# Fitting a helical minibinder to a bacterial peptidase

How does a helix lie against a surface that mixes greasy side chains, charges and exposed backbone? Any polar group it covers gives up water and needs a new partner, while hydrophobic groups need a matching shape. This is the problem posed by our site on peptidase S1 from Gammaproteobacteria.

Target sequence: MSLETRTFTLAALVSSGLLLGTGGAALAAKGGDASQQPNWMGTPLYETVELTSGFDDDPYTVDLDAGGDGSVDESLAPGCAGNINLEKPDVDLNYESGDYPLFITVNSSADTTLVVYGPEGRWYCNDDFGSSDPMVVFHNPQSGNYNIWVGVYEGSSNPDATLTFTEINPM

Starting binder: MEEYLARLRAELDEVFGLMLEAGGDDAAYNYLFNQYLVIKSAAFKAVSDPREREELRRFFEREYDAFYREYRRRR

All structures and binding outcomes here are computed estimates, and none has been measured. The 75-residue binder meets the target mainly through its helix 2. Each trial makes one or two substitutions in the template, meaning the best design so far.

## The middle and far end of helix 2

What does L37E do in the middle of the binder's helix 2?

Result: Predicted affinity falls sharply. L37 rests against V137 on a target strand, whereas the glutamate variant has no reliable pose. A charge is probably a poor partner for this hydrophobic spot. The template keeps its leucine.

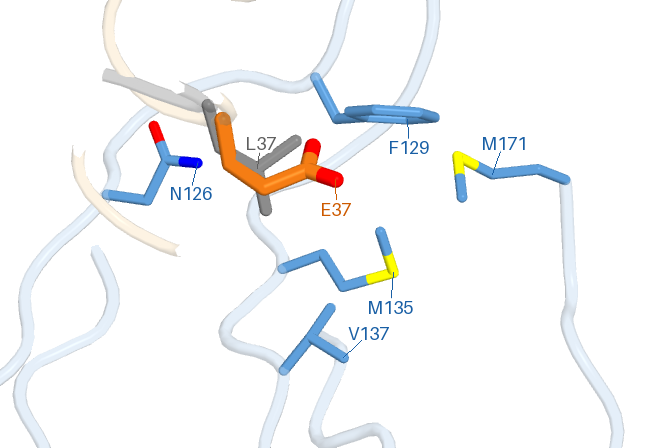
L37E near target N126, M135 and V137, with the old side chain gray, the new one orange and target residues blue. Each close-up shows one of several predicted models, with close polar atoms joined by dashes; only those that persist from model to model count as bonds in the text.

How do V38Y and K45V fare together?

Result: The calculation strongly disfavors the pair, and it is dropped. Binder V38 sits against the target loop at P78 and G79, and K45 forms a salt bridge with target D111. The variant cannot be placed with confidence. Tyrosine may crowd the loop, and valine cannot form the bridge, but their effects are not separable.

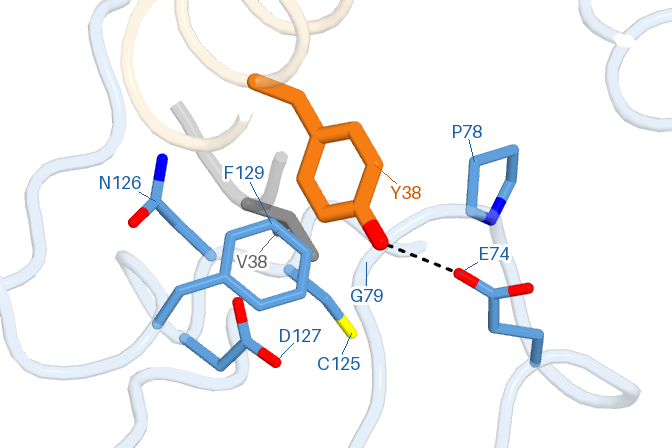
V38Y beside target P78, G79 and N126.

What about K45W alone?

Result: Computed binding goes down, so K45 stays. The pose is again uncertain. Like valine, tryptophan has no positive charge to offer target D111, which suggests that the salt bridge matters.

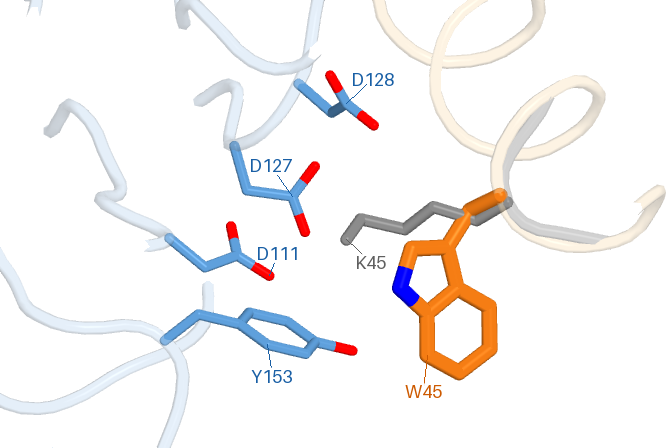
K45W, laid onto the template's pose, near target D111, D127 and Y153.

## Along the target's strands

What happens with N30D, near the start of helix 2?

Result: Predicted affinity rises, and this variant becomes the template. N30 touches target F138 and hydrogen-bonds to the backbone of H139 and N140. Aspartate preserves all of that while also contacting the H139 side chain and hydrogen-bonding to it. The pose shifts, bringing binder K45 against target F129. A carboxylate is about the size of the amide and is a stronger acceptor, which may explain the gain.

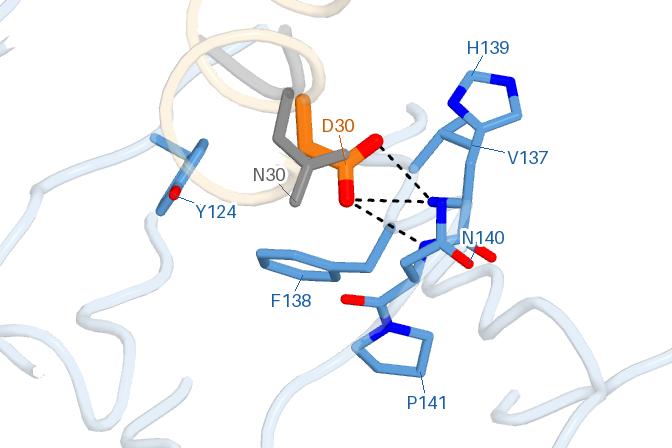
N30D beside target F138, H139 and N140.

What is the effect of L37H?

Result: Predicted affinity is lower, and leucine is retained. Histidine gives up the contact with target V137 and only grazes N126 and M135. As the binder moves, its S41 loses a hydrogen bond to N126. Both polar replacements at 37 thus point to a need for hydrophobic packing.

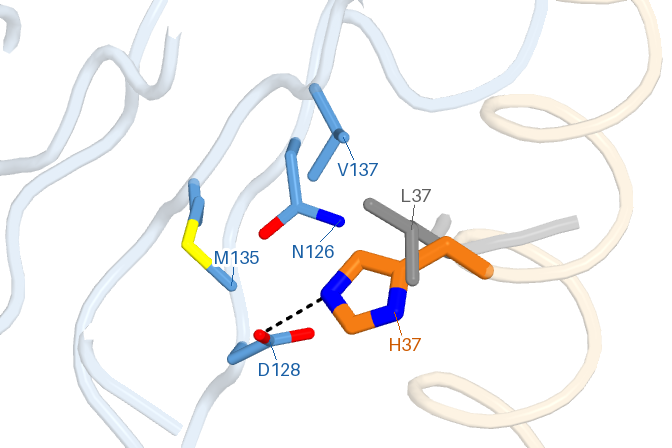
L37H among target N126, M135 and V137.

How does the binder respond to F33N with Q35W?

Result: Computed binding drops steeply, and neither is kept. F33 covers target V137 and H139, but asparagine finds no lasting partner. W35 maintains the glutamine's contact with target P78 and also reaches L13. Losing the phenyl ring is a plausible cause, though the pair cannot establish it.

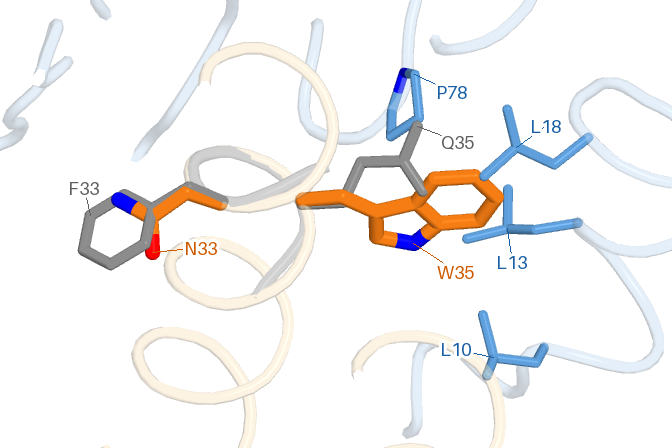
Q35W and F33N, with the old binder laid onto the new pose, and target L10, L13, L18 and P78.

What follows from A28L and L32A?

Result: This pair is disfavored by the calculation and set aside. A28 skims target L19 and R122, and leucine skims only R122. Position 32 has no persistent target contact in either form. The pose shifts, but these faint contacts do not explain the decline.

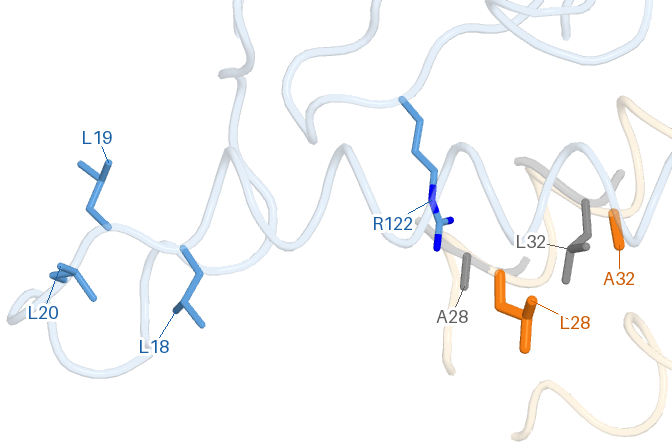
A28L and L32A, with target L18, L19, L20 and R122.

And N34W, in the middle of the binding face?

Result: Predicted affinity is far lower, so asparagine remains. N34 fits against target Y124 and V136 and hydrogen-bonds to the backbone of V137. With tryptophan, no dependable pose emerges. The large ring probably neither fits this space nor reproduces the amide's bond to the strand.

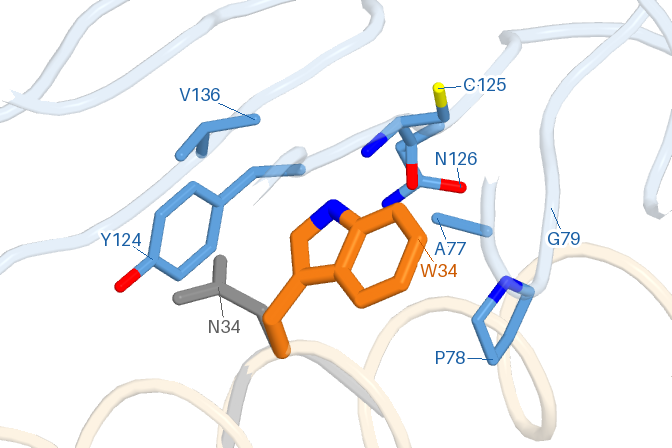
N34W, laid onto the template's pose, near target Y124, N126 and V136.

## The two ends of helix 2 and the face between

What do A27V and A28Q do together?

Result: Computed binding goes up, and both enter the template. A27 hydrogen-bonds through its backbone to target R122, whereas valine nestles against E120, R122 and Q142. At 28, glutamine turns a glancing contact into a hydrogen bond with R122. The pose shifts, and binder K45 leaves target F129. Either the added packing or the new bond could be responsible.

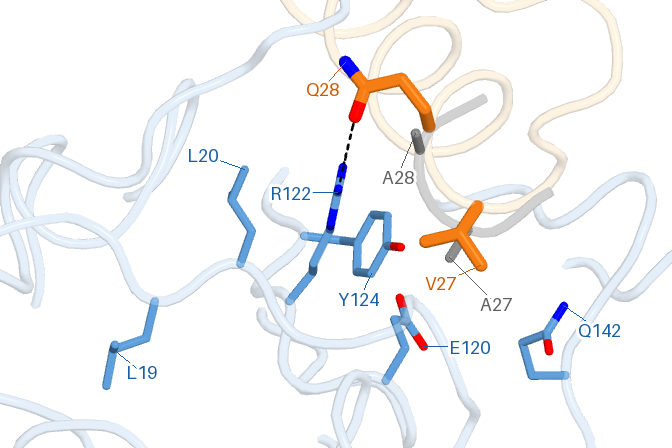
A27V and A28Q near target E120, R122 and Q142.

What does F44E do at the other end?

Result: Predicted affinity is about the same, and the template stands. F44 leans on target F129, while glutamate only brushes S131 and S132. Contacts of binder S41 with F129 and of K45 with Y153 also disappear. This aromatic pairing seems to contribute little.

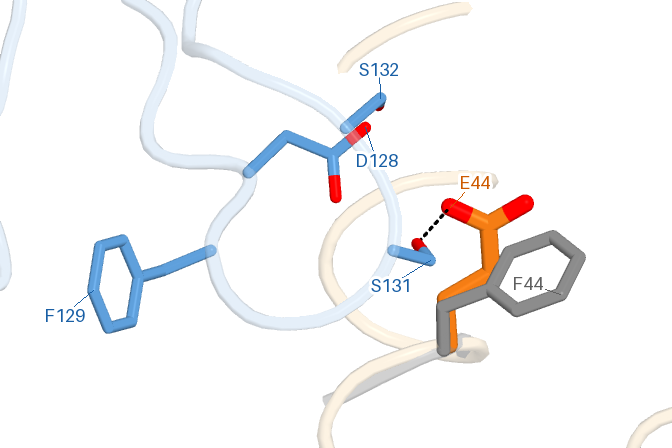
F44E near target F129, S131 and S132.

How does V27T combined with Q35M fare?

Result: Predicted affinity falls, and both are discarded. Threonine stays against target E120 and R122 and trades packing against Q142 for a hydrogen bond. Methionine touches target P78, as glutamine does. The hydroxyl may not repay the cost of shedding water, although Q35M could equally be at fault.

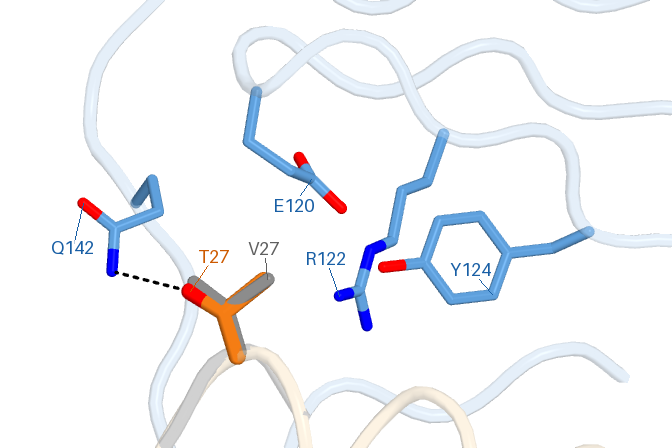
V27T beside target E120, R122 and Q142.

What happens when F33M is made alone?

Result: Computed binding goes down by a wide margin, so F33 is kept. Methionine scarcely reaches target V137 and no longer covers H139. Binder N34 gains contact with V137, but D30 loses its hydrogen bond to the H139 side chain, and K45 leaves Y153. Being hydrophobic is apparently not enough here. The flat ring, also missing in F33N, may hold H139 in place for D30.

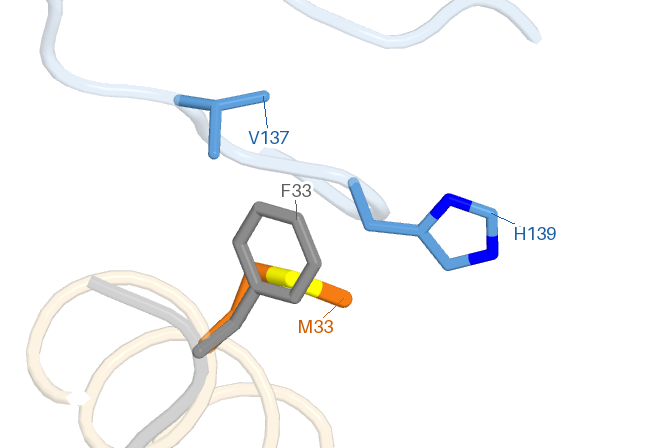
F33M beside target V137 and H139.

What comes of Q28E?

Result: The calculation shows no clear preference, and Q28 stays. The hydrogen bond to target R122 becomes a salt bridge. At an exposed edge, water may offset much of the benefit of pairing charges.

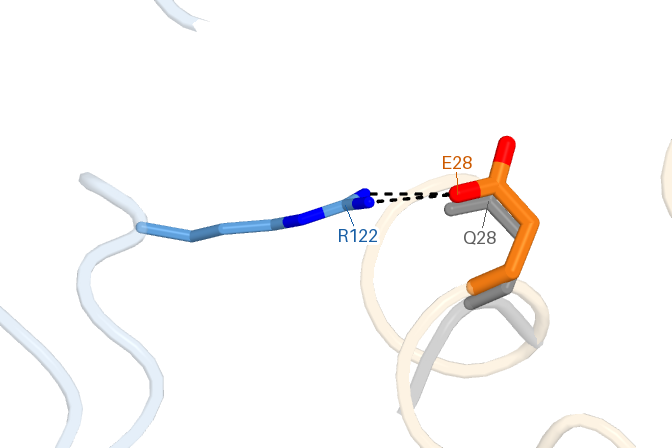
Q28E and target R122, with the old binder laid onto the new pose.

What about F44L?

Result: Computed binding is essentially unchanged, as is the template. Leucine makes only marginal contact with target F129, where phenylalanine sits against it. Together with F44E, this suggests a tolerant position.

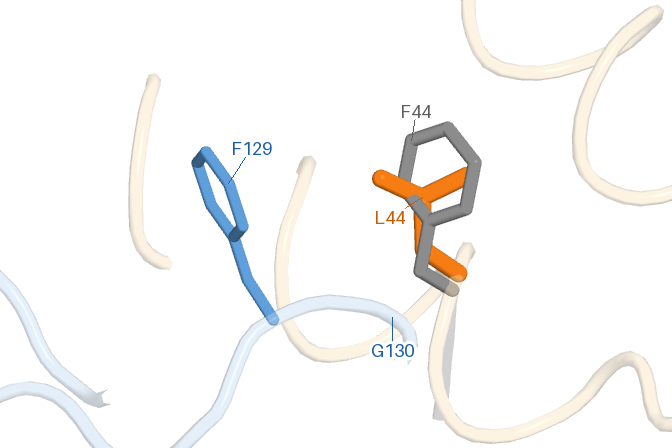
F44L near target F129 and G130, with the old binder laid onto the new pose.

How do V27I and K45R work out together?

Result: The pair is favored by the calculation and becomes the template. Isoleucine keeps valine's neighbors, target E120, R122 and Q142. K45 bridges to D111 and touches Y153, and arginine extends these contacts with a salt bridge to D127 and packing against F129.

In the shifted pose, binder K40 forms a salt bridge with target D133 and V38 reaches N126, while S41 and F44 part from F129. Arginine's broad charged head plausibly suits neighboring aspartates, but its share cannot be separated from isoleucine's.

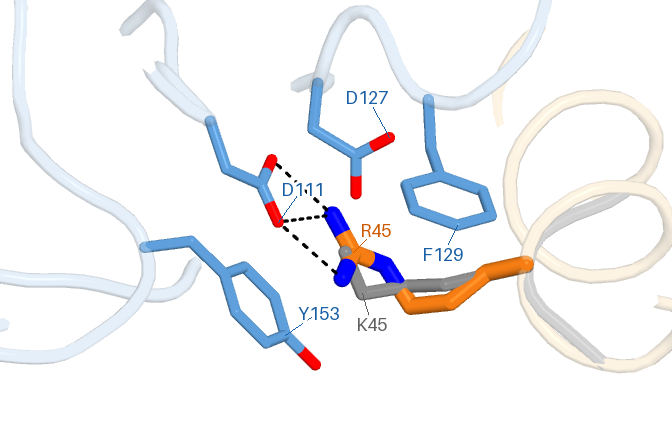
K45R among target D111, D127, F129 and Y153, with the old binder laid onto the new pose.

## The binder's N-terminus and helix 1

What do M1Y and E11I bring?

Result: Predicted affinity is much lower, and neither is carried forward. M1 has no stable target contact, and tyrosine merely grazes target L3. E11 brushes target L13, whereas isoleucine settles against L10 and V14.

The pose shifts, adding contacts from binder Y4, R45 and A46 to target L10, D128 and R6, respectively. However, L37 leaves V137 and K40 loses D133. The new peripheral contacts may come at the expense of the central fit.

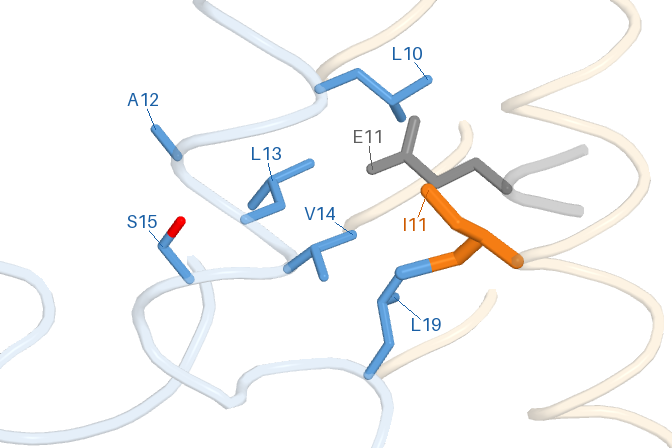
E11I near target L10, L13 and V14.

## The whole interface

The best design carries A27I, A28Q, N30D and K45R. Its predicted affinity is far higher than the starting binder's, and its interface is modelled with confidence.

Final binder: MEEYLARLRAELDEVFGLMLEAGGDDIQYDYLFNQYLVIKSAAFRAVSDPREREELRRFFEREYDAFYREYRRRR

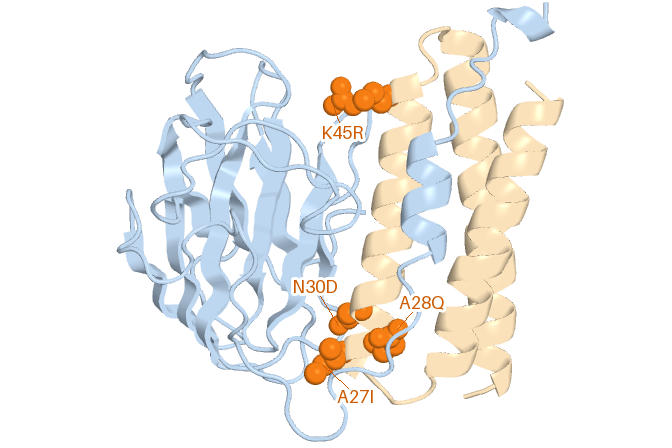
The final complex, with the target pale blue, the binder pale orange and side chains that differ from the start as orange spheres.

What does this target want from a binder? At the center, the predictions favor an aromatic ring at binder 33 over target V137 and H139, leucine at 37 against V137, and a compact amide at 34 bonded to the strand backbone. Nearby, they favor aspartate at 30 for the H139–N140 loop.

At the ends of the helix, the evidence comes partly from paired substitutions. The favored designs have a branched hydrophobic residue at 27 and glutamine or glutamate at 28, facing target R122. They also have a positive charge at 45, with arginine reaching both D111 and D127. Position 44 tolerates quite different side chains.

The predictions argue against polar residues at 37, losing the ring at 33, a bulky ring at 34 and removing the charge at 45. More tentatively, they discourage extra bulk at 38 and hydrophobic additions near the binder's N-terminus that draw helix 2 out of place.